Substitutions in a minibinder designed against a TIGR02436 family protein

The target was a TIGR02436 family protein from the Parcubacteria group.

Target sequence: MSNIKLQISNQVQMSNDTKKQYNLGERTAKFGEEIIKFCRVFVKDVINVILIEQLVRSGTSIGANYMEADAAESKRDFIHKIGICKKEAKETTYWLRNEENNWTFWL

Starting binder sequence: MPNKSTFKVLLLFAKLLVLFFSNEPSEKFVDILDFLENIFNNKDGDIDEEKLEEIEELLEEEEEEEKKKKKKK

Modelled complex:
Amino acid sequence: MSNIKLQISNQVQMSNDTKKQYNLGERTAKFGEEIIKFCRVFVKDVINVILIEQLVRSGTSIGANYMEADAAESKRDFIHKIGICKKEAKETTYWLRNEENNWTFWL
Amino acid sequence: MPNKSTFKVLLLFAKLLVLFFSNEPSEKFVDILDFLENIFNNKDGDIDEEKLEEIEELLEEEEEEEKKKKKKK
Repeated sequence: MSNIKLQISNQVQMSNDTKKQYNLGERTAKFGEEIIKFCRVFVKDVINVILIEQLVRSGTSIGANYMEADAAESKRDFIHKIGICKKEAKETTYWLRNEENNWTFWL
Repeated sequence: MPNKSTFKVLLLFAKLLVLFFSNEPSEKFVDILDFLENIFNNKDGDIDEEKLEEIEELLEEEEEEEKKKKKKK
């Protein structure tokens, strides 16, 4: 029975069925792959290497933590892992802005 | 060489994921996800930057609405 998960997930507003319908596991994995492909074309100077490491870590961690949330056996573990997914997605937006500001280093 | 539109696509994708994990998924977010993913699969096409700007504005509105809900609580 998932009724208890549904009631408590009002703050999360995601059920297991909704997550399967949106296919977030595959989509977050694809996002991580695209982040890696994007990072392969950067010039490898001291600054870019640091930014690449952060971007790849945060971008691929979204899918990794989502897989753990999908496998969660407790409500607390599920909510915790979804929270980590959100945190990593937010961090990824931060690093992407920093890379955009360094555009000229690529030319 | 990477272009500026690729940065924008990845940024919008990440912002959309934040919204999915923030308890307010909707079917239009799935459509936006599909659009962004198709850009990665379409190597020959030009990126529709006007559409990306529309998506950015929409996601910013959703983020502001989420902030208002949290303030009310």

Every structure and outcome here is a computed prediction, and none was measured in an assay.

The first variant, L11I with E37D, left predicted binding unchanged. In binder helix 1, L11 had rested against target T93 and L96, and the branched isoleucine kept only L96. In helix 2, the shorter aspartate gave up the salt bridge from E37 to target R27, which suggested that this ion pair was dispensable. The starting design remained the current lead.

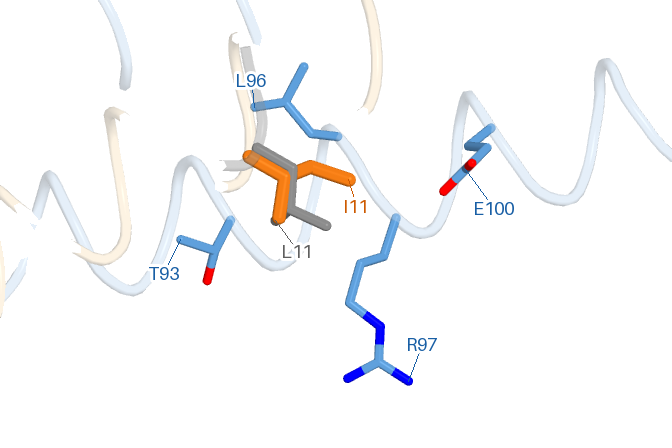
L11I beside target T93, L96, R97 and E100, with the old side chain in gray, the new one in orange and target residues in blue. Dashes in these pictures mark polar contacts in a single prediction; the text follows the consensus of the predictions, so the two can differ.

S22F with L33F scored level with the starting design. The phenylalanine at binder position 22 replaced a hydrogen bond to target K86 with nonpolar contact against the same lysine. The ring at 33 retained the leucine's contact with target R27 and also reached L24. The added hydrophobic surface brought no net benefit, and neither substitution was kept.

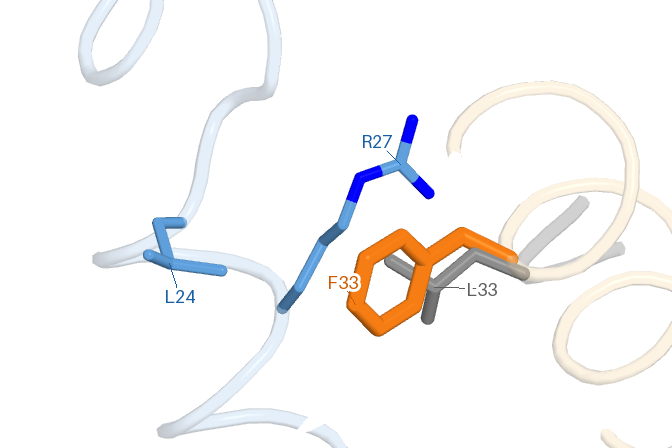
L33F with target L24 and R27.

N3T with N23S made no appreciable difference to predicted binding, and the current lead stood. Binder position 3 lay at the start of helix 1 and position 23 in the loop after it. Neither engaged the target consistently before or after these exchanges of one small polar side chain for another.

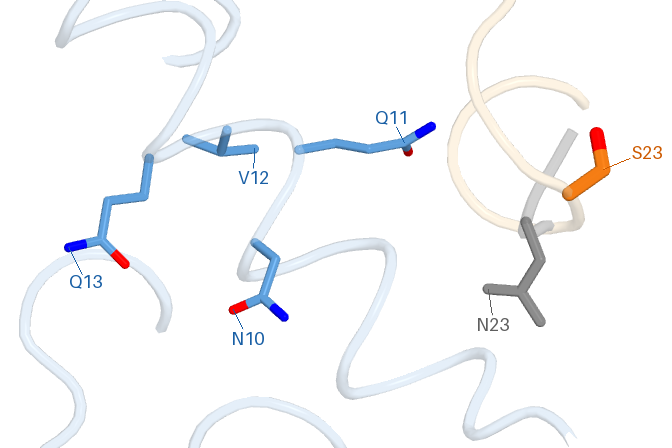
N23S with target N10, Q11, V12 and Q13.

The pair E27S and V30I, both in binder helix 2, was also neutral in the prediction and was set aside. E27 had only grazed target Y22, so the serine had little to lose. Isoleucine at 30 leaned on that tyrosine much as valine had.

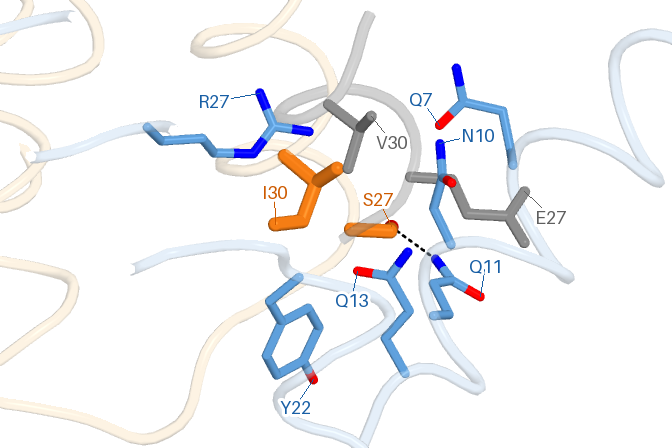
V30I and E27S with target residues including Q13, Y22 and R27.

Combining V30F, E37K and F40L left predicted binding where it was. The larger ring at binder position 30 exchanged target Y22 for Q21 and R27, while leucine at 40 stayed against target E34. The lysine at 37 lost the salt bridge to target R27 and lay alongside K30. Even a charge reversal was thus tolerated here, at least in this combination, but the current lead did not change.

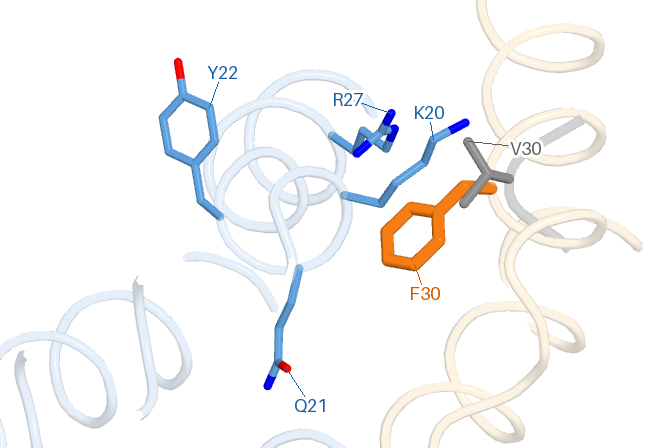
V30F with target K20, Q21, Y22 and R27.

F7M with K15V scored about the same as the current lead and was not retained. Binder F7 had occupied a largely aromatic site formed by target F38, F42, E99, E100, W103 and W106, of which methionine kept F38, E99 and E100. Valine at 15 removed a positive charge from near target R97. Relief of that repulsion may have offset the lost aromatic contacts, or both effects may have been small.

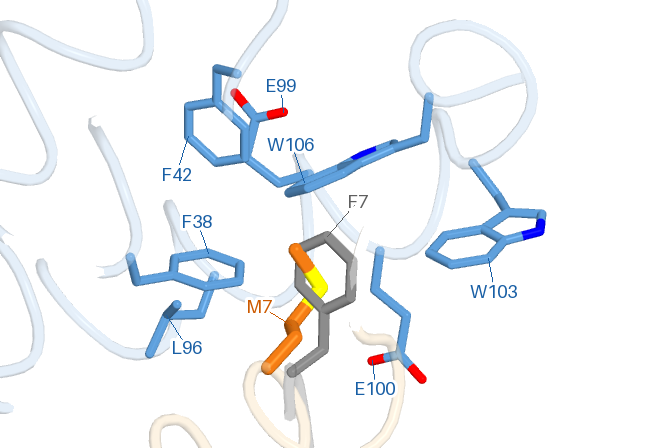
F7M among target F38, F42, L96, E99, E100, W103 and W106.

With N23S, S26T and F40I, predicted binding was again unchanged, and the starting design stayed in place. Binder loop residue 23 remained clear of the target, and threonine at 26 lost only a glancing contact with target Y22. Isoleucine at 40 lay against target E34, as phenylalanine and leucine had, so that contact did not seem to need a ring.

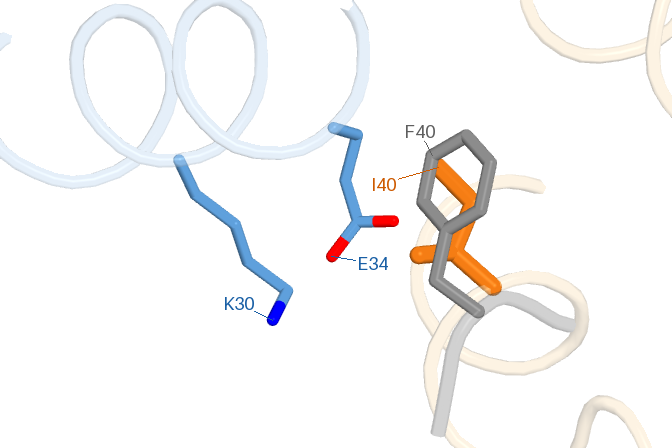
F40I with target K30 and E34.

F13Q alone was predicted neither to stabilize nor to destabilize the complex, and it was not adopted. Glutamine took over the contact between binder helix 1 and target F31, although the hydrogen bond from binder N41 to target K30 disappeared. A polar side chain could apparently stand in for the aromatic one here.

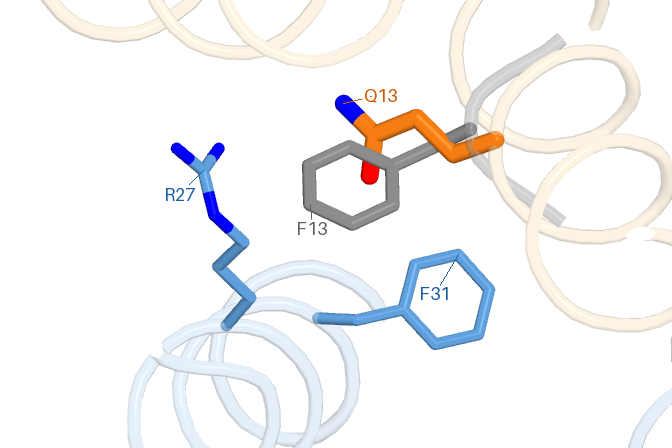
F13Q with target R27 and F31.

N3I, T6K and L11T together were predicted to stabilize the complex, and this variant became the current lead. Binder N3 had made no lasting contact, whereas isoleucine settled against target F38 and W103. Lysine at 6 maintained the contact with F38, presumably through its aliphatic stem, and threonine at 11 drew back to the fringe of target T93 and L96. Binder P2 lost its contacts with target V41 and W106. Covering the aromatic patch with I3 was the likeliest source of the gain, though the three substitutions were not tested separately.

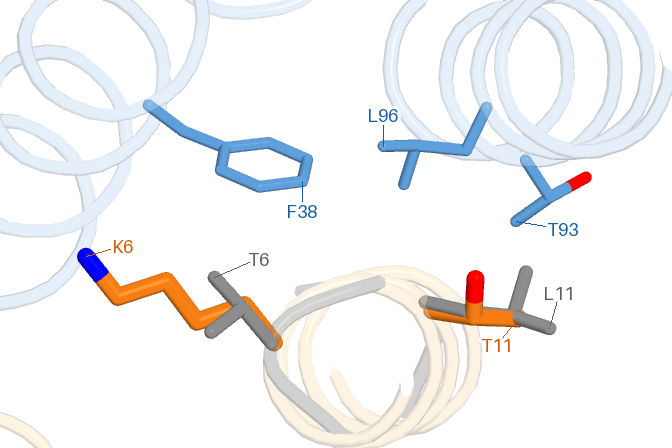
L11T and T6K with target F38, T93 and L96.

L10I, P25H and K43D scored on a par with the new lead and were dropped. Isoleucine at binder position 10 kept target F31, F38 and L96 but lost I35, preserving most of that hydrophobic cluster. In the loop, histidine gave up the contacts of P25 with target T18 and Y22, including a backbone hydrogen bond, without evident cost. Binder residue 43 stayed away from the target with either charge.

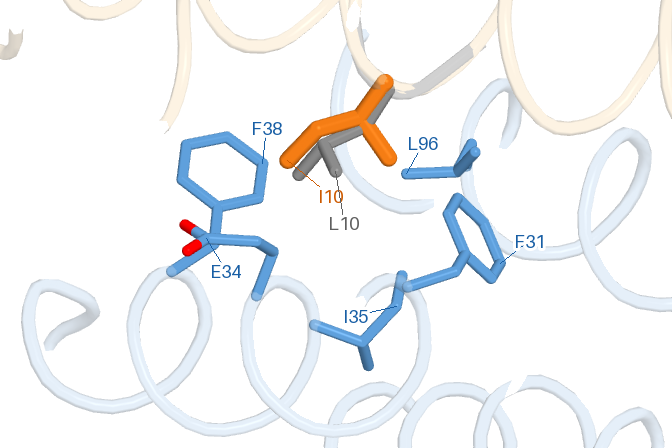
L10I with target F31, E34, I35, F38 and L96, the old binder superimposed on the new pose.

L17E with F40H was predicted to destabilize the complex and was rejected. Binder L17, in helix 1, had nestled among target T28, F31 and I62, and glutamate held on to F31 alone. Histidine at 40 remained against target E34 and added a hydrogen bond to it. Since position 40 had tolerated other side chains, the more probable cause was the cost of desolvating a carboxylate in the largely nonpolar site around 17.

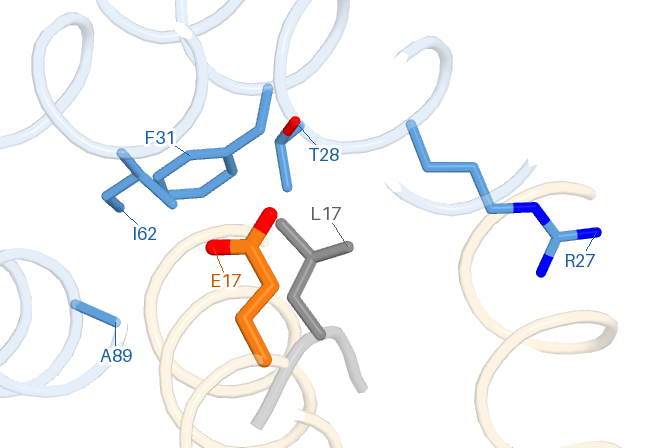
L17E with target R27, T28, F31, I62 and A89.

S26P with E27N left predicted binding unchanged, so the current lead was kept. At the entry to binder helix 2, proline lost a marginal contact with target Y22, and asparagine lost the hydrogen bond that E27 made to target Q21 in this lead. Such peripheral interactions seemed to contribute little.

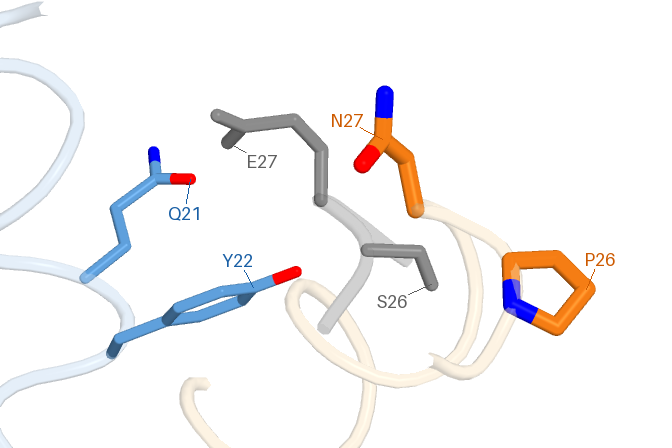
E27N and S26P with target Q21 and Y22.

F13Q paired with F40I scored neither above nor below the current lead and was not carried forward. The binder's glutamine again lay on target F31 and its isoleucine on target E34. Both rings could therefore be replaced at once, with each position keeping its partner.

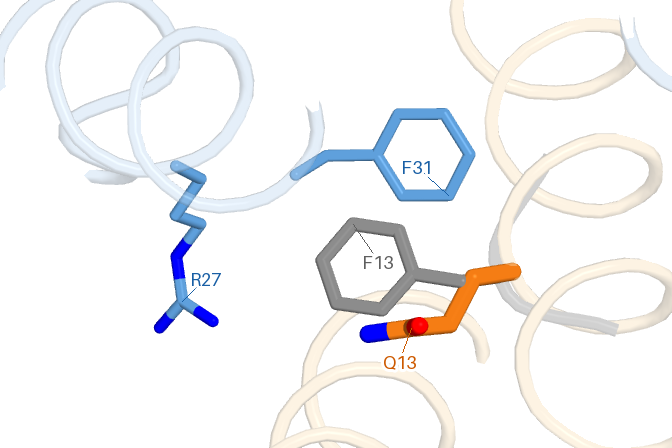
F13Q with target R27 and F31.

The single substitution F20M improved predicted binding and gave the next lead. Near the end of binder helix 1, F20 had touched target Y22 and L24, while methionine in this model touched only L24. A salt bridge from binder E66 to target K86 also disappeared. The contacts did not explain the gain, though a flexible, unbranched side chain may have fitted beside L24 more easily than a rigid ring.

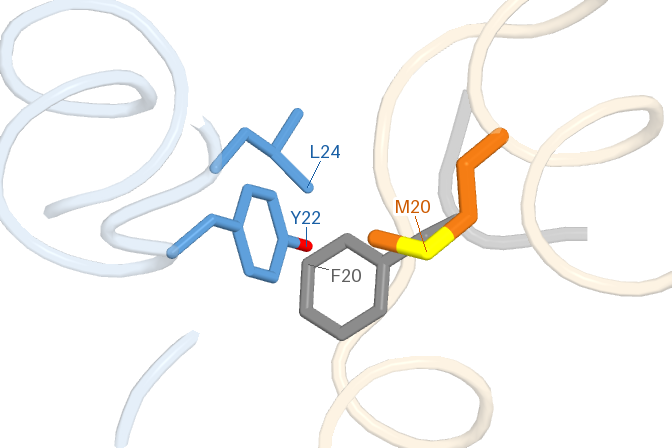
F20M with target Y22 and L24.

L33M had no clear effect on predicted binding, and leucine was retained. Methionine lay along target R27 just as leucine had. Together with the earlier phenylalanine, this suggested that binder position 33 accepted nonpolar side chains of various shapes.

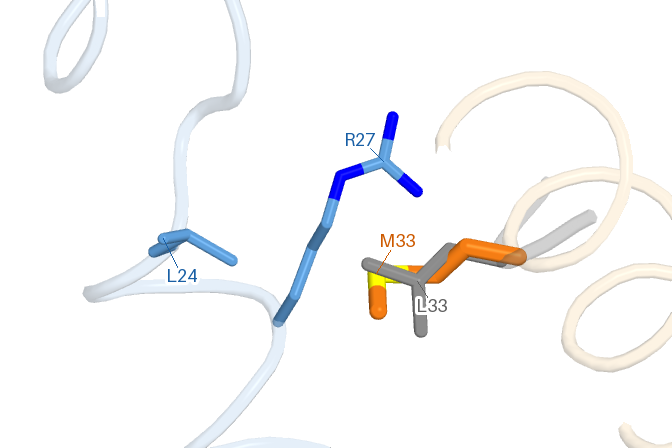
L33M with target L24 and R27.

K6H with D34Y scored much like the current lead and went no further. Histidine at binder position 6 met target F38, as threonine and lysine had. Tyrosine at 34 abolished the aspartate's salt bridge to target R27 and found no steady partner. Like the changes at 37, this argued that neither ion pair with R27 was individually essential.

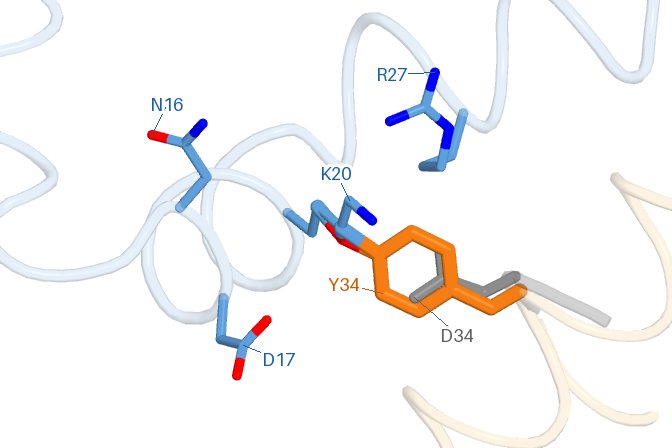
D34Y with target N16, D17, K20 and R27.

F13Q with N23S was predicted to stabilize the complex, and this variant became the current lead. Binder Q13 kept its contact with target F31 and now also hydrogen-bonded to target E34, while S23 stayed out of contact. Helix 1 redistributed its packing: F21 gained target L24 and T28, T11 closed on T93, L17 lost T28 and I62, and V18 lost K86. Both substitutions had appeared in neutral variants, where Q13 lacked this hydrogen bond. The gain may therefore have depended on their pairing or on the background containing M20.

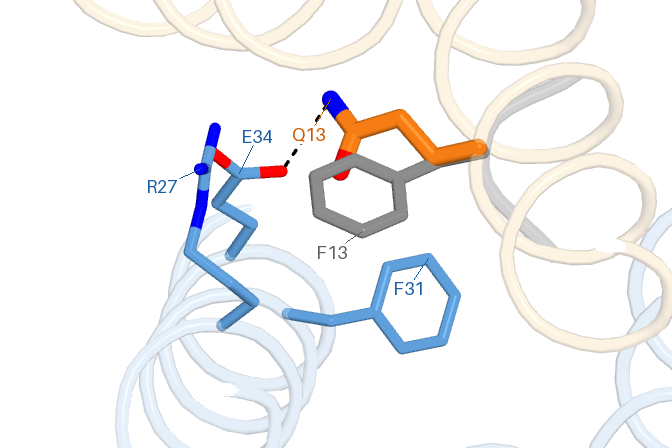
F13Q with target R27, F31 and E34.

L17P with F21M reduced predicted binding, and the current lead stood. Binder F21 had filled a broad pocket lined by target L24, T28, I62, Y66, I82, C85 and K86, whereas methionine reached only Y66, I82 and C85. Proline at 17 exchanged target F31 for T28 and, lacking a backbone amide hydrogen, probably strained helix 1. Binder V18 also slipped from target A89 and K90 to K86. Either the underfilled pocket or the disturbed helix could have accounted for the loss.

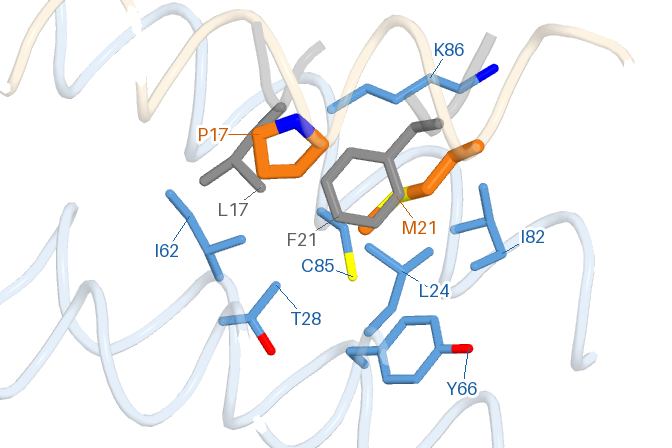
F21M and L17P with target L24, T28, I62, Y66, I82, C85 and K86.

The best design overall carried N3I, T6K, L11T, F13Q, F20M and N23S. It scored far above the starting design, and its interface was predicted with confidence.

Final binder sequence: MPIKSKFKVLTLQAKLLVLMFSSEPSEKFVDILDFLENIFNNKDGDIDEEKLEEIEELLEEEEEEEKKKKKKK

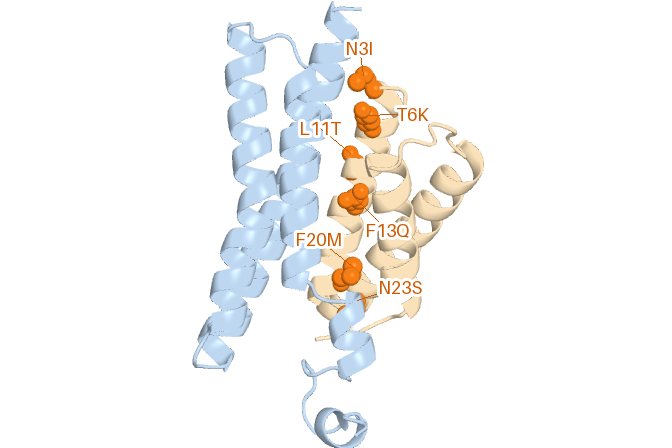
The final complex, with the target in pale blue, the binder in pale orange and the side chains that differ from the start as orange spheres.

For this target, the predictions favored a binder whose first helix presented a continuous, mostly nonpolar face. At one end, I3 and F7 covered the aromatic patch around target F38 and W103, although methionine was tolerated at 7 alongside K15V. In the middle, binder L10, A14 and L17 met target F31, and V18 lay against A89 and K90. At the other end, the large ring of binder F21 filled the pocket around target I62, Y66 and I82. The clearest individual preference was for methionine over phenylalanine at binder position 20, beside target L24.

The margins of that face accepted polar residues, including lysine at 6, threonine at 11 and glutamine at 13, the last able to hydrogen-bond to target E34. The following loop and helix 2 were permissive, and their salt bridges to target R27 could be given up one at a time. The changes to avoid were a charge or a proline at binder position 17 and a smaller side chain at 21, bearing in mind that each reduced predicted binding only as part of a double substitution.